# Fitting a minibinder to a Desulfonauticus receiver domain

How do two helices grip a surface where small nonpolar patches lie among charged side chains? That is the problem posed by this site on a response regulator receiver domain-containing protein from Desulfonauticus: covering the patches means displacing water from the charges beside them. The structures and binding outcomes here are all computed, with no measurements behind them.

Target: MIISTILIVDDEKDYLSALAERLELRGYLCLKSINGEQAIKIIKEKKPDLVLLDLKMPGISGIEVLKWIYENHPNLPVFIITGHGSTKEKELCLELGAKEYLNKPVDFQKLLQKIRELE

Starting binder, 70 residues: MSPIEEYKEIRIALENLYFAVMIELFKLRRKGIISDEEFREKAKILSEAIDEILEPARKKAERLEKEEKQ

Computed backbone of the complex, before any changes:
């Protein structure tokens, strides 16, 4: 598997843009979504290689998006990147197929390592 | 505190610094105080500086943690 296009989903626009900028410096093409509804549309239309998904968003939650991906695109890897460290939420995300669960602020070196491990 | 936990504290501080500075760079660009080109140059310098500090620090912390476990 080659990871070229990464969808980043987070309602905090400045955080989203800063993470995208850093990943683009490393050669990835970043698609950006500020909500779960837009994220689902982008997944259907652009078919990214990886989704970085925040859990707490207005509207449909990150867990709802993860469940939708699990049911509709089970081979699409998802990394959770969130400021919330609930043990119950982490266990649910892993049961719903999340490949990684990372706390904010994201460990960028670890993020890169985990992306390379998918390849 | 273990070497990995000490690294984690430094890493969290520097990752938070990255985002705080990026927020200000976004504001400067939106206000037209710096150009898109200046923004990209400054963002690159910031990202590379953080990585240059953290990559060897992580490797050293990992080595020291191994040595403590024998």
């Amino acid at each position: 598997m080659i990871i070229s296009t990464i969808l980043i989903v987070d309602d905090e626009k400045d955080y989203l843009s800063a993470l995208a900028e850093r990943l683009e410096l490393r050669g990835y093409l970043c698609l950006k979504s500020i909500n779960g509804e837009q994220a689902i549309k982008i997944i259907k239309e652009k078919k990214p290689d990886l989704v970085l998904l925040d859990l707490k968003m207005p509207g449909i939650s990150g867990i709802e998006v993860l469940k939708w991906i699990y049911e509709n695109h089970p081979n699409l890897p998802v990394f959770i990147i969130t400021g919330h460290g609930s043990t119950k939420e982490k266990e649910l995300c892993l049961e719903l197929g999340a490949k990684e669960y990372l706390n904010k602020p994201v460990d960028f070196q670890k993020l890169l390592q985990k992306i390379r491990e998918l390849e | 505190m273990s070497p990995i936990e000490e690294y984690k504290e430094i890493r969290i501080a520097l990752e938070n610094l990255y985002f705080a500075v990026m927020i200000e760079l976004f504001k400067l660009r939106r206000k037209g105080i710096i150009s898109d080109e200046e923004f990209r140059e400054k963002a690159k310098i910031l990202s590379e500086a953080i990585d240059e500090i953290l990559e060897p620090a992580r490797k050293k912390a990992e080595r020291l943690e191994k040595e403590e476990k024998q």

Each mutant is made from the template, meaning the best design so far.

## Y7M/I12Q/R40Q

Carrying Y7M/I12Q/R40Q, the binder is predicted to be far weaker than the template. Binder Y7 and R40 only graze the target, whereas I12 rests against target P105. The mutant has no reliable pose. Placing a polar amide against the proline ring may be the main cost, though the edits cannot be separated.

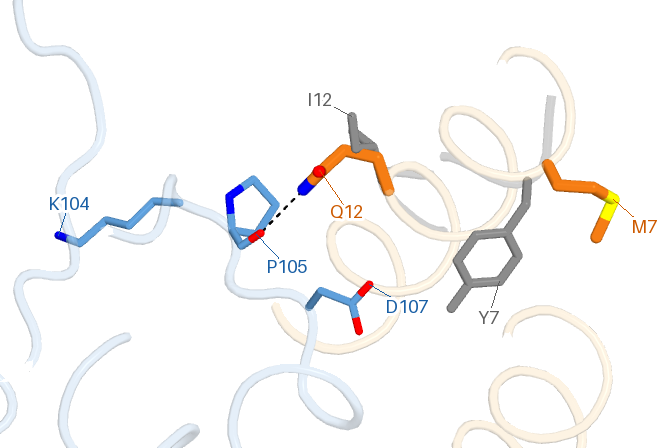
I12Q and Y7M near target K104, P105 and D107, with old side chains gray, new ones orange and target residues blue. Here and below, any dashes link polar atoms that lie close in one sampled model; the discussion ignores those that don't recur across predictions.

## F19T/F39H/A49T

Engineered into the template, F19T/F39H/A49T tightens predicted binding, and all three edits carry forward. Binder F39 merely brushes target E21, but H39 hydrogen-bonds to it, plausibly giving the carboxylate a better partner. Binder T19 retains the phenylalanine's contact with target Y15 but loses target A18, while position 49 makes no steady contact either way. Binder D51 also loses its hydrogen bond to target Q109. No single edit can take the credit.

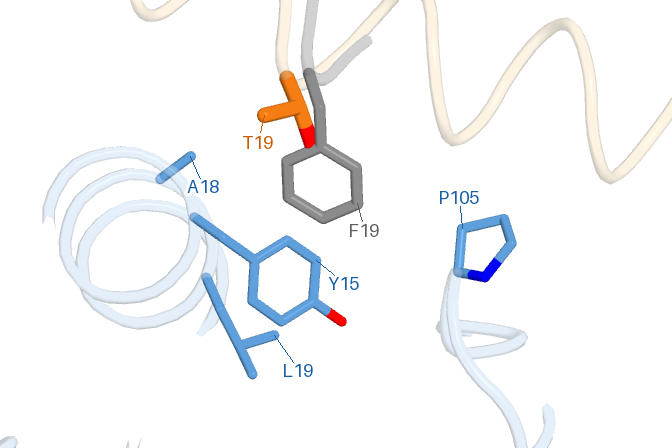
F19T beside target Y15, A18, L19 and P105.

## E15M/E55H/R58E

With E15M/E55H/R58E, predicted binding goes down sharply, and the binder cannot be placed with confidence. Binder E15 forms a salt bridge with target R22 and a hydrogen bond to the backbone of target F108. Methionine replaces neither, which probably matters more than changing binder E55 and R58, both only skimming target Q109.

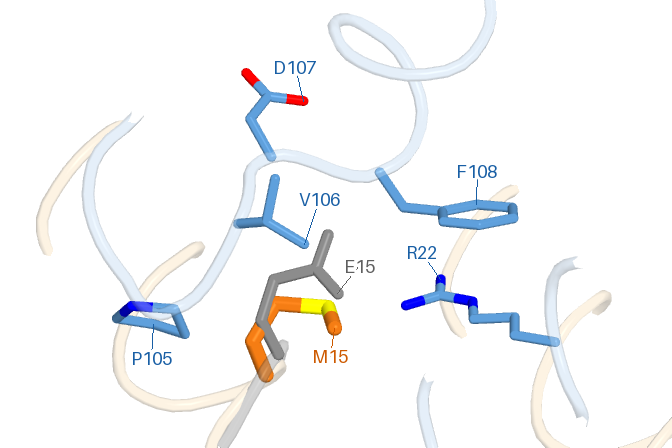
E15M, overlaid on the template's pose, with target R22 and P105 through F108.

## Y18D/F26Q/R58I

Y18D/F26Q/R58I greatly weakens predicted affinity, leaving no convincing complex. Binder Y18 lies against target A18 and R22 and hydrogen-bonds to the alanine's backbone, while binder F26 covers target S17 and A18. Binder R58 is peripheral, so I suspect the loss of two rings that fit over small target side chains.

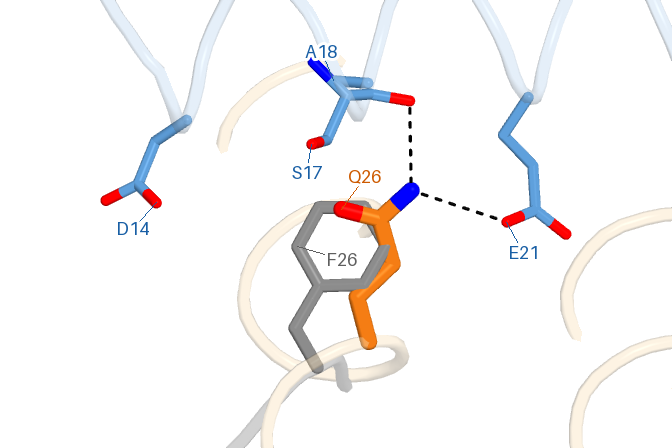
F26Q facing target D14, S17, A18 and E21.

## R11W/M22N

R11W/M22N is expected to make a much poorer binder, and no dependable pose emerges. Binder R11 pairs with target D107 and hydrogen-bonds to the backbone of target P105, while binder M22 touches target A18 and E21. Tryptophan removes the charge, and asparagine is shorter and more polar than methionine. Either could account for the loss.

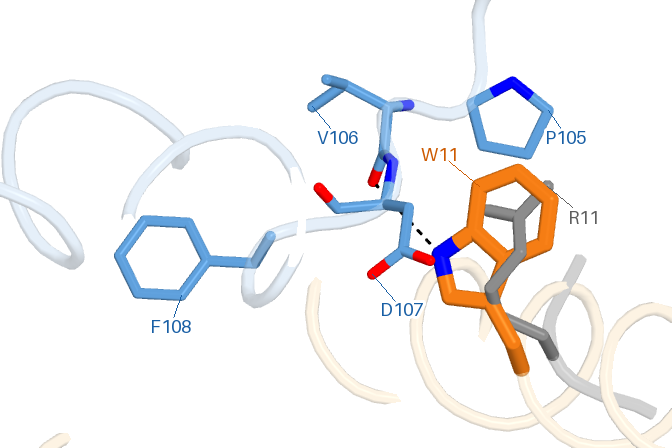
R11W beside target P105 through F108.

## I12W/S47E

For the I12W/S47E mutant, computed affinity falls steeply, and the binding geometry is uncertain. Binder S47 nestles against target R22 and hydrogen-bonds to it. Glutamate offers a complementary charge but may be too long, just as tryptophan may overfill the place of binder I12 against target P105.

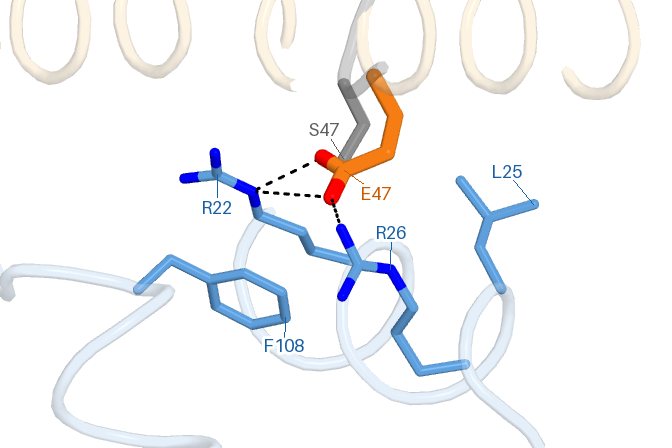
S47E among target R22, L25, R26 and F108.

## I12Y/S47T

Carrying I12Y/S47T, the binder is predicted to be weaker than the template. Binder Y12 still meets target P105, and binder T47 touches target R22 and L25 but lacks serine's hydrogen bond. Binder Y18 loses both packing and hydrogen bonding to target A18, suggesting that the added bulk shifts the fit. New contacts, from binder F26 to target E21 and binder R58 to target Q109 and K110, apparently fail to compensate.

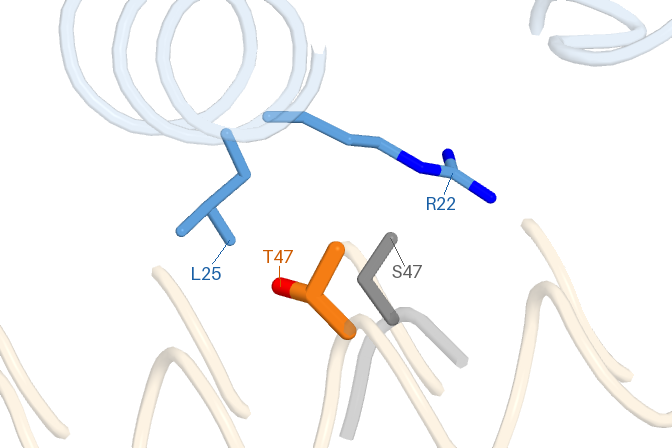
S47T next to target R22 and L25.

## E15D/K44R/D51E

Introducing E15D/K44R/D51E loosens predicted binding severely, with no trustworthy pose, although every charge is conserved. Binder E15 spans target R22 and the F108 backbone, binder D51 bridges target R22 and R26, and binder K44 leans on target L25. Shortening one acid and lengthening the other may spoil the geometry of this network, though K44R could contribute.

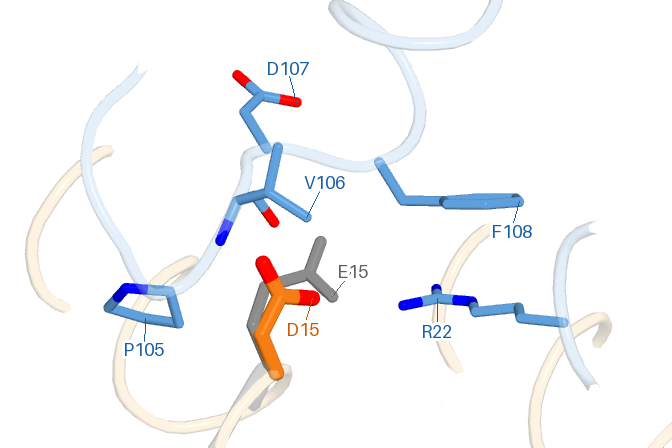
E15D, superimposed on the template's pose, with target R22 and P105 through F108.

## Y18F/A43L/S47T

With Y18F/A43L/S47T, predicted binding drops a long way, and the binder finds no clear placement. Y18F removes the hydroxyl available to bond with the backbone of target A18. Leucine adds bulk where binder A43 meets target E21, and threonine adds a methyl beside target R22. Lost hydrogen bonding and crowding are both plausible causes.

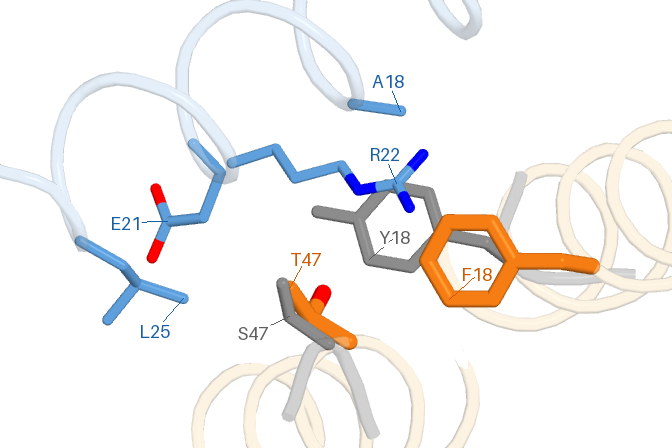
Y18F and S47T with target A18, E21, R22 and L25.

## I12W/E15K/Y18Q

I12W/E15K/Y18Q weakens computed affinity drastically and yields no reliable complex. Tryptophan enlarges the side chain facing target P105, lysine puts a positive charge where an acid pairs with target R22, and glutamine removes the ring covering target A18. Any of these could be damaging.

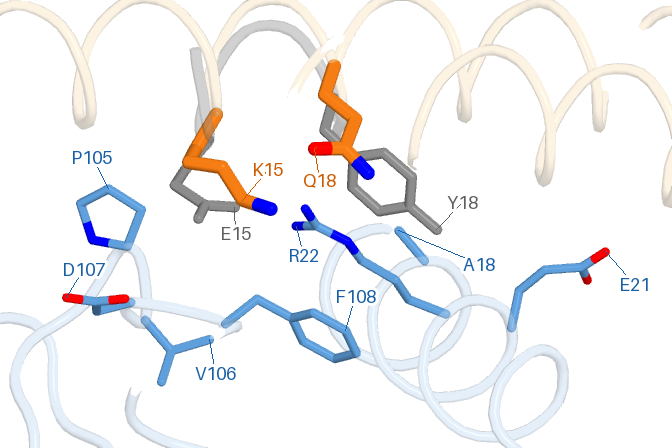
E15K and Y18Q, laid onto the template's pose, with target A18, E21, R22 and P105 through F108.

## E55S/P56K

E55S/P56K is expected to make a better binder, and this mutant becomes the template. The contacts at these positions do not explain the gain: binder residue 55 still only grazes target Q109, and residue 56 has no steady partner. Proline disrupts helical hydrogen bonding, so replacing it may steady the second helix, but that edit is not tested alone.

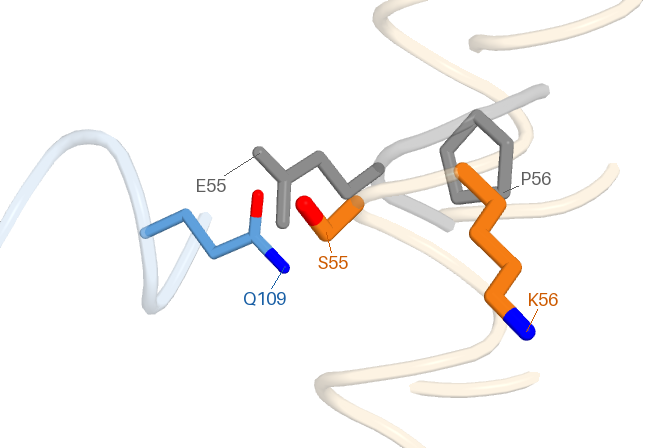
E55S and P56K with target Q109.

## E15K/F26Y

For the E15K/F26Y mutant, predicted affinity falls far below the new template's, with no credible pose. Lysine might seem suited to nearby target D107, but it sacrifices the acid that engages target R22 and the F108 backbone. That is my leading explanation, although the added hydroxyl near target S17 and A18 could also hurt.

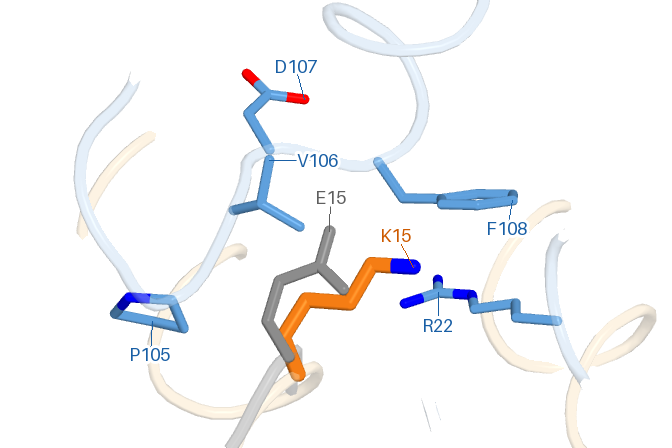
E15K, overlaid on the template's pose, with target R22 and P105 through F108.

## N16T/R30D/K44R

Carrying N16T/R30D/K44R, the binder is predicted to be about as strong as the template, which stays unchanged. Binder T16 only brushes target P105, where N16 packs against it, and binder R44 keeps the contact with target L25. Binder R30, paired with target D14 at the start, has no steady partner in this template, nor does D30. That may be why the charge reversal is tolerated.

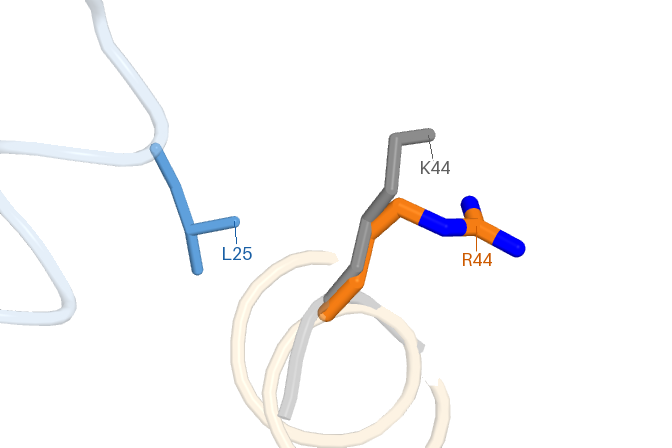
K44R beside target L25.

## Y18D/I23R/D51Y

Engineered into the template, Y18D/I23R/D51Y greatly loosens predicted binding and leaves the pose unresolved. Arginine could in principle pair with target D14, which binder I23 touches. However, the other edits remove the ring over target A18 and R22 and the salt bridges to target R22 and R26, probably outweighing any benefit.

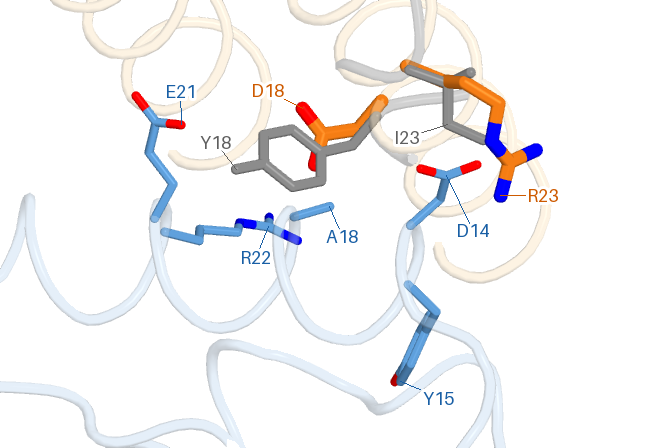
Y18D and I23R, laid onto the template's pose, with target D14, Y15, A18, E21 and R22.

## K44R/K69D

With K44R/K69D, predicted binding stays about level, and neither edit is kept. Binder residue 69 makes no steady contact before or after. Arginine, like lysine, offers target L25 a stretch of hydrocarbon. This repeated tolerance points toward the acid swaps as the trouble in E15D/K44R/D51E.

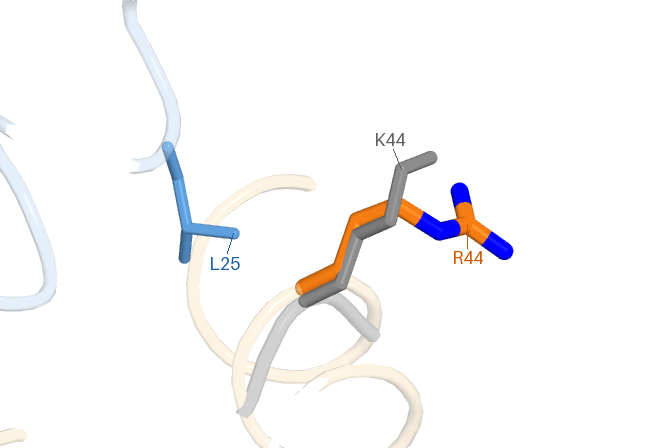
K44R with target L25.

## F26N/I50V

F26N/I50V weakens predicted affinity substantially. Binder N26 scarcely reaches target S17 and E21, whereas phenylalanine covers target S17 and A18, and binder H39 loses its hydrogen bond to target E21. Binder residue 50 only skims target R22 in either form, so the missing ring is the likelier cause.

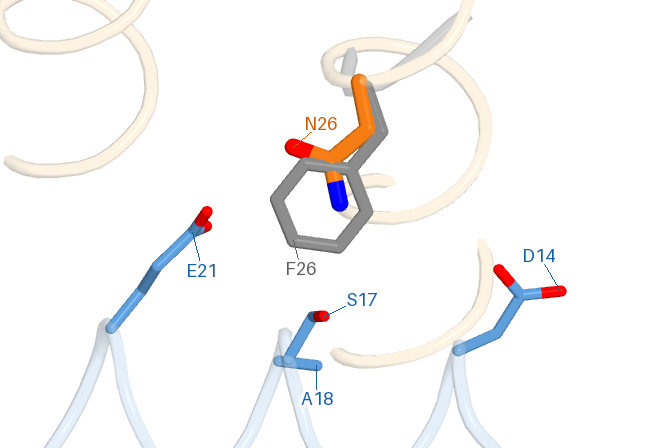
F26N facing target D14, S17, A18 and E21.

## F19T/F39H/A49T/E55S/P56K

The best design overall combines these five edits. It is predicted to bind better than the starting binder, and its interface is modelled with confidence.

Final binder: MSPIEEYKEIRIALENLYTAVMIELFKLRRKGIISDEEHREKAKILSETIDEILSKARKKAERLEKEEKQ

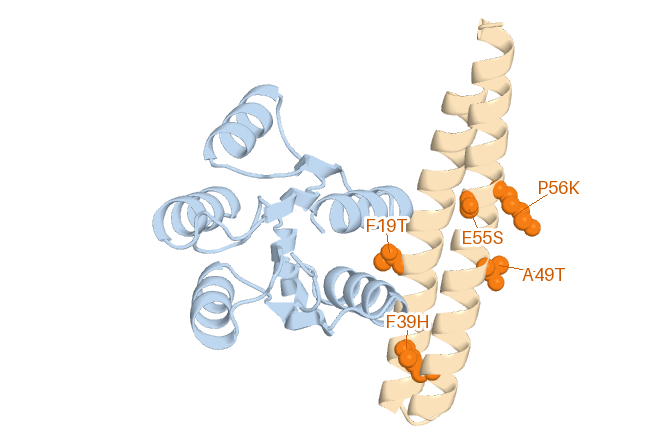
The final complex, with the target pale blue, the binder pale orange and side chains changed from the start as orange spheres.

The predictions favor a binder that surrounds target R22 with partners of suitable reach. Binder E15 links that arginine to the backbone of target F108, binder D51 pairs with both target R22 and R26, and binder Y18 supplies a ring and hydrogen bonds to the target backbone. They also favor nonpolar cover over target A18 from binder M22 and F26, a compact hydrophobic residue such as binder I12 against target P105, and a positive binder R11 beside target D107.

A hydrogen-bonding partner for target E21 at binder position 39 and a proline-free second helix both accompany predicted gains, while binder position 44 accepts lysine or arginine. The changes to avoid are altering the charge or length of the acids at binder positions 15 and 51, replacing the rings at 18 and 26 with smaller polar groups, and adding bulk at 12, 43 or 47. Because every mutant combines edits, these preferences remain inferences.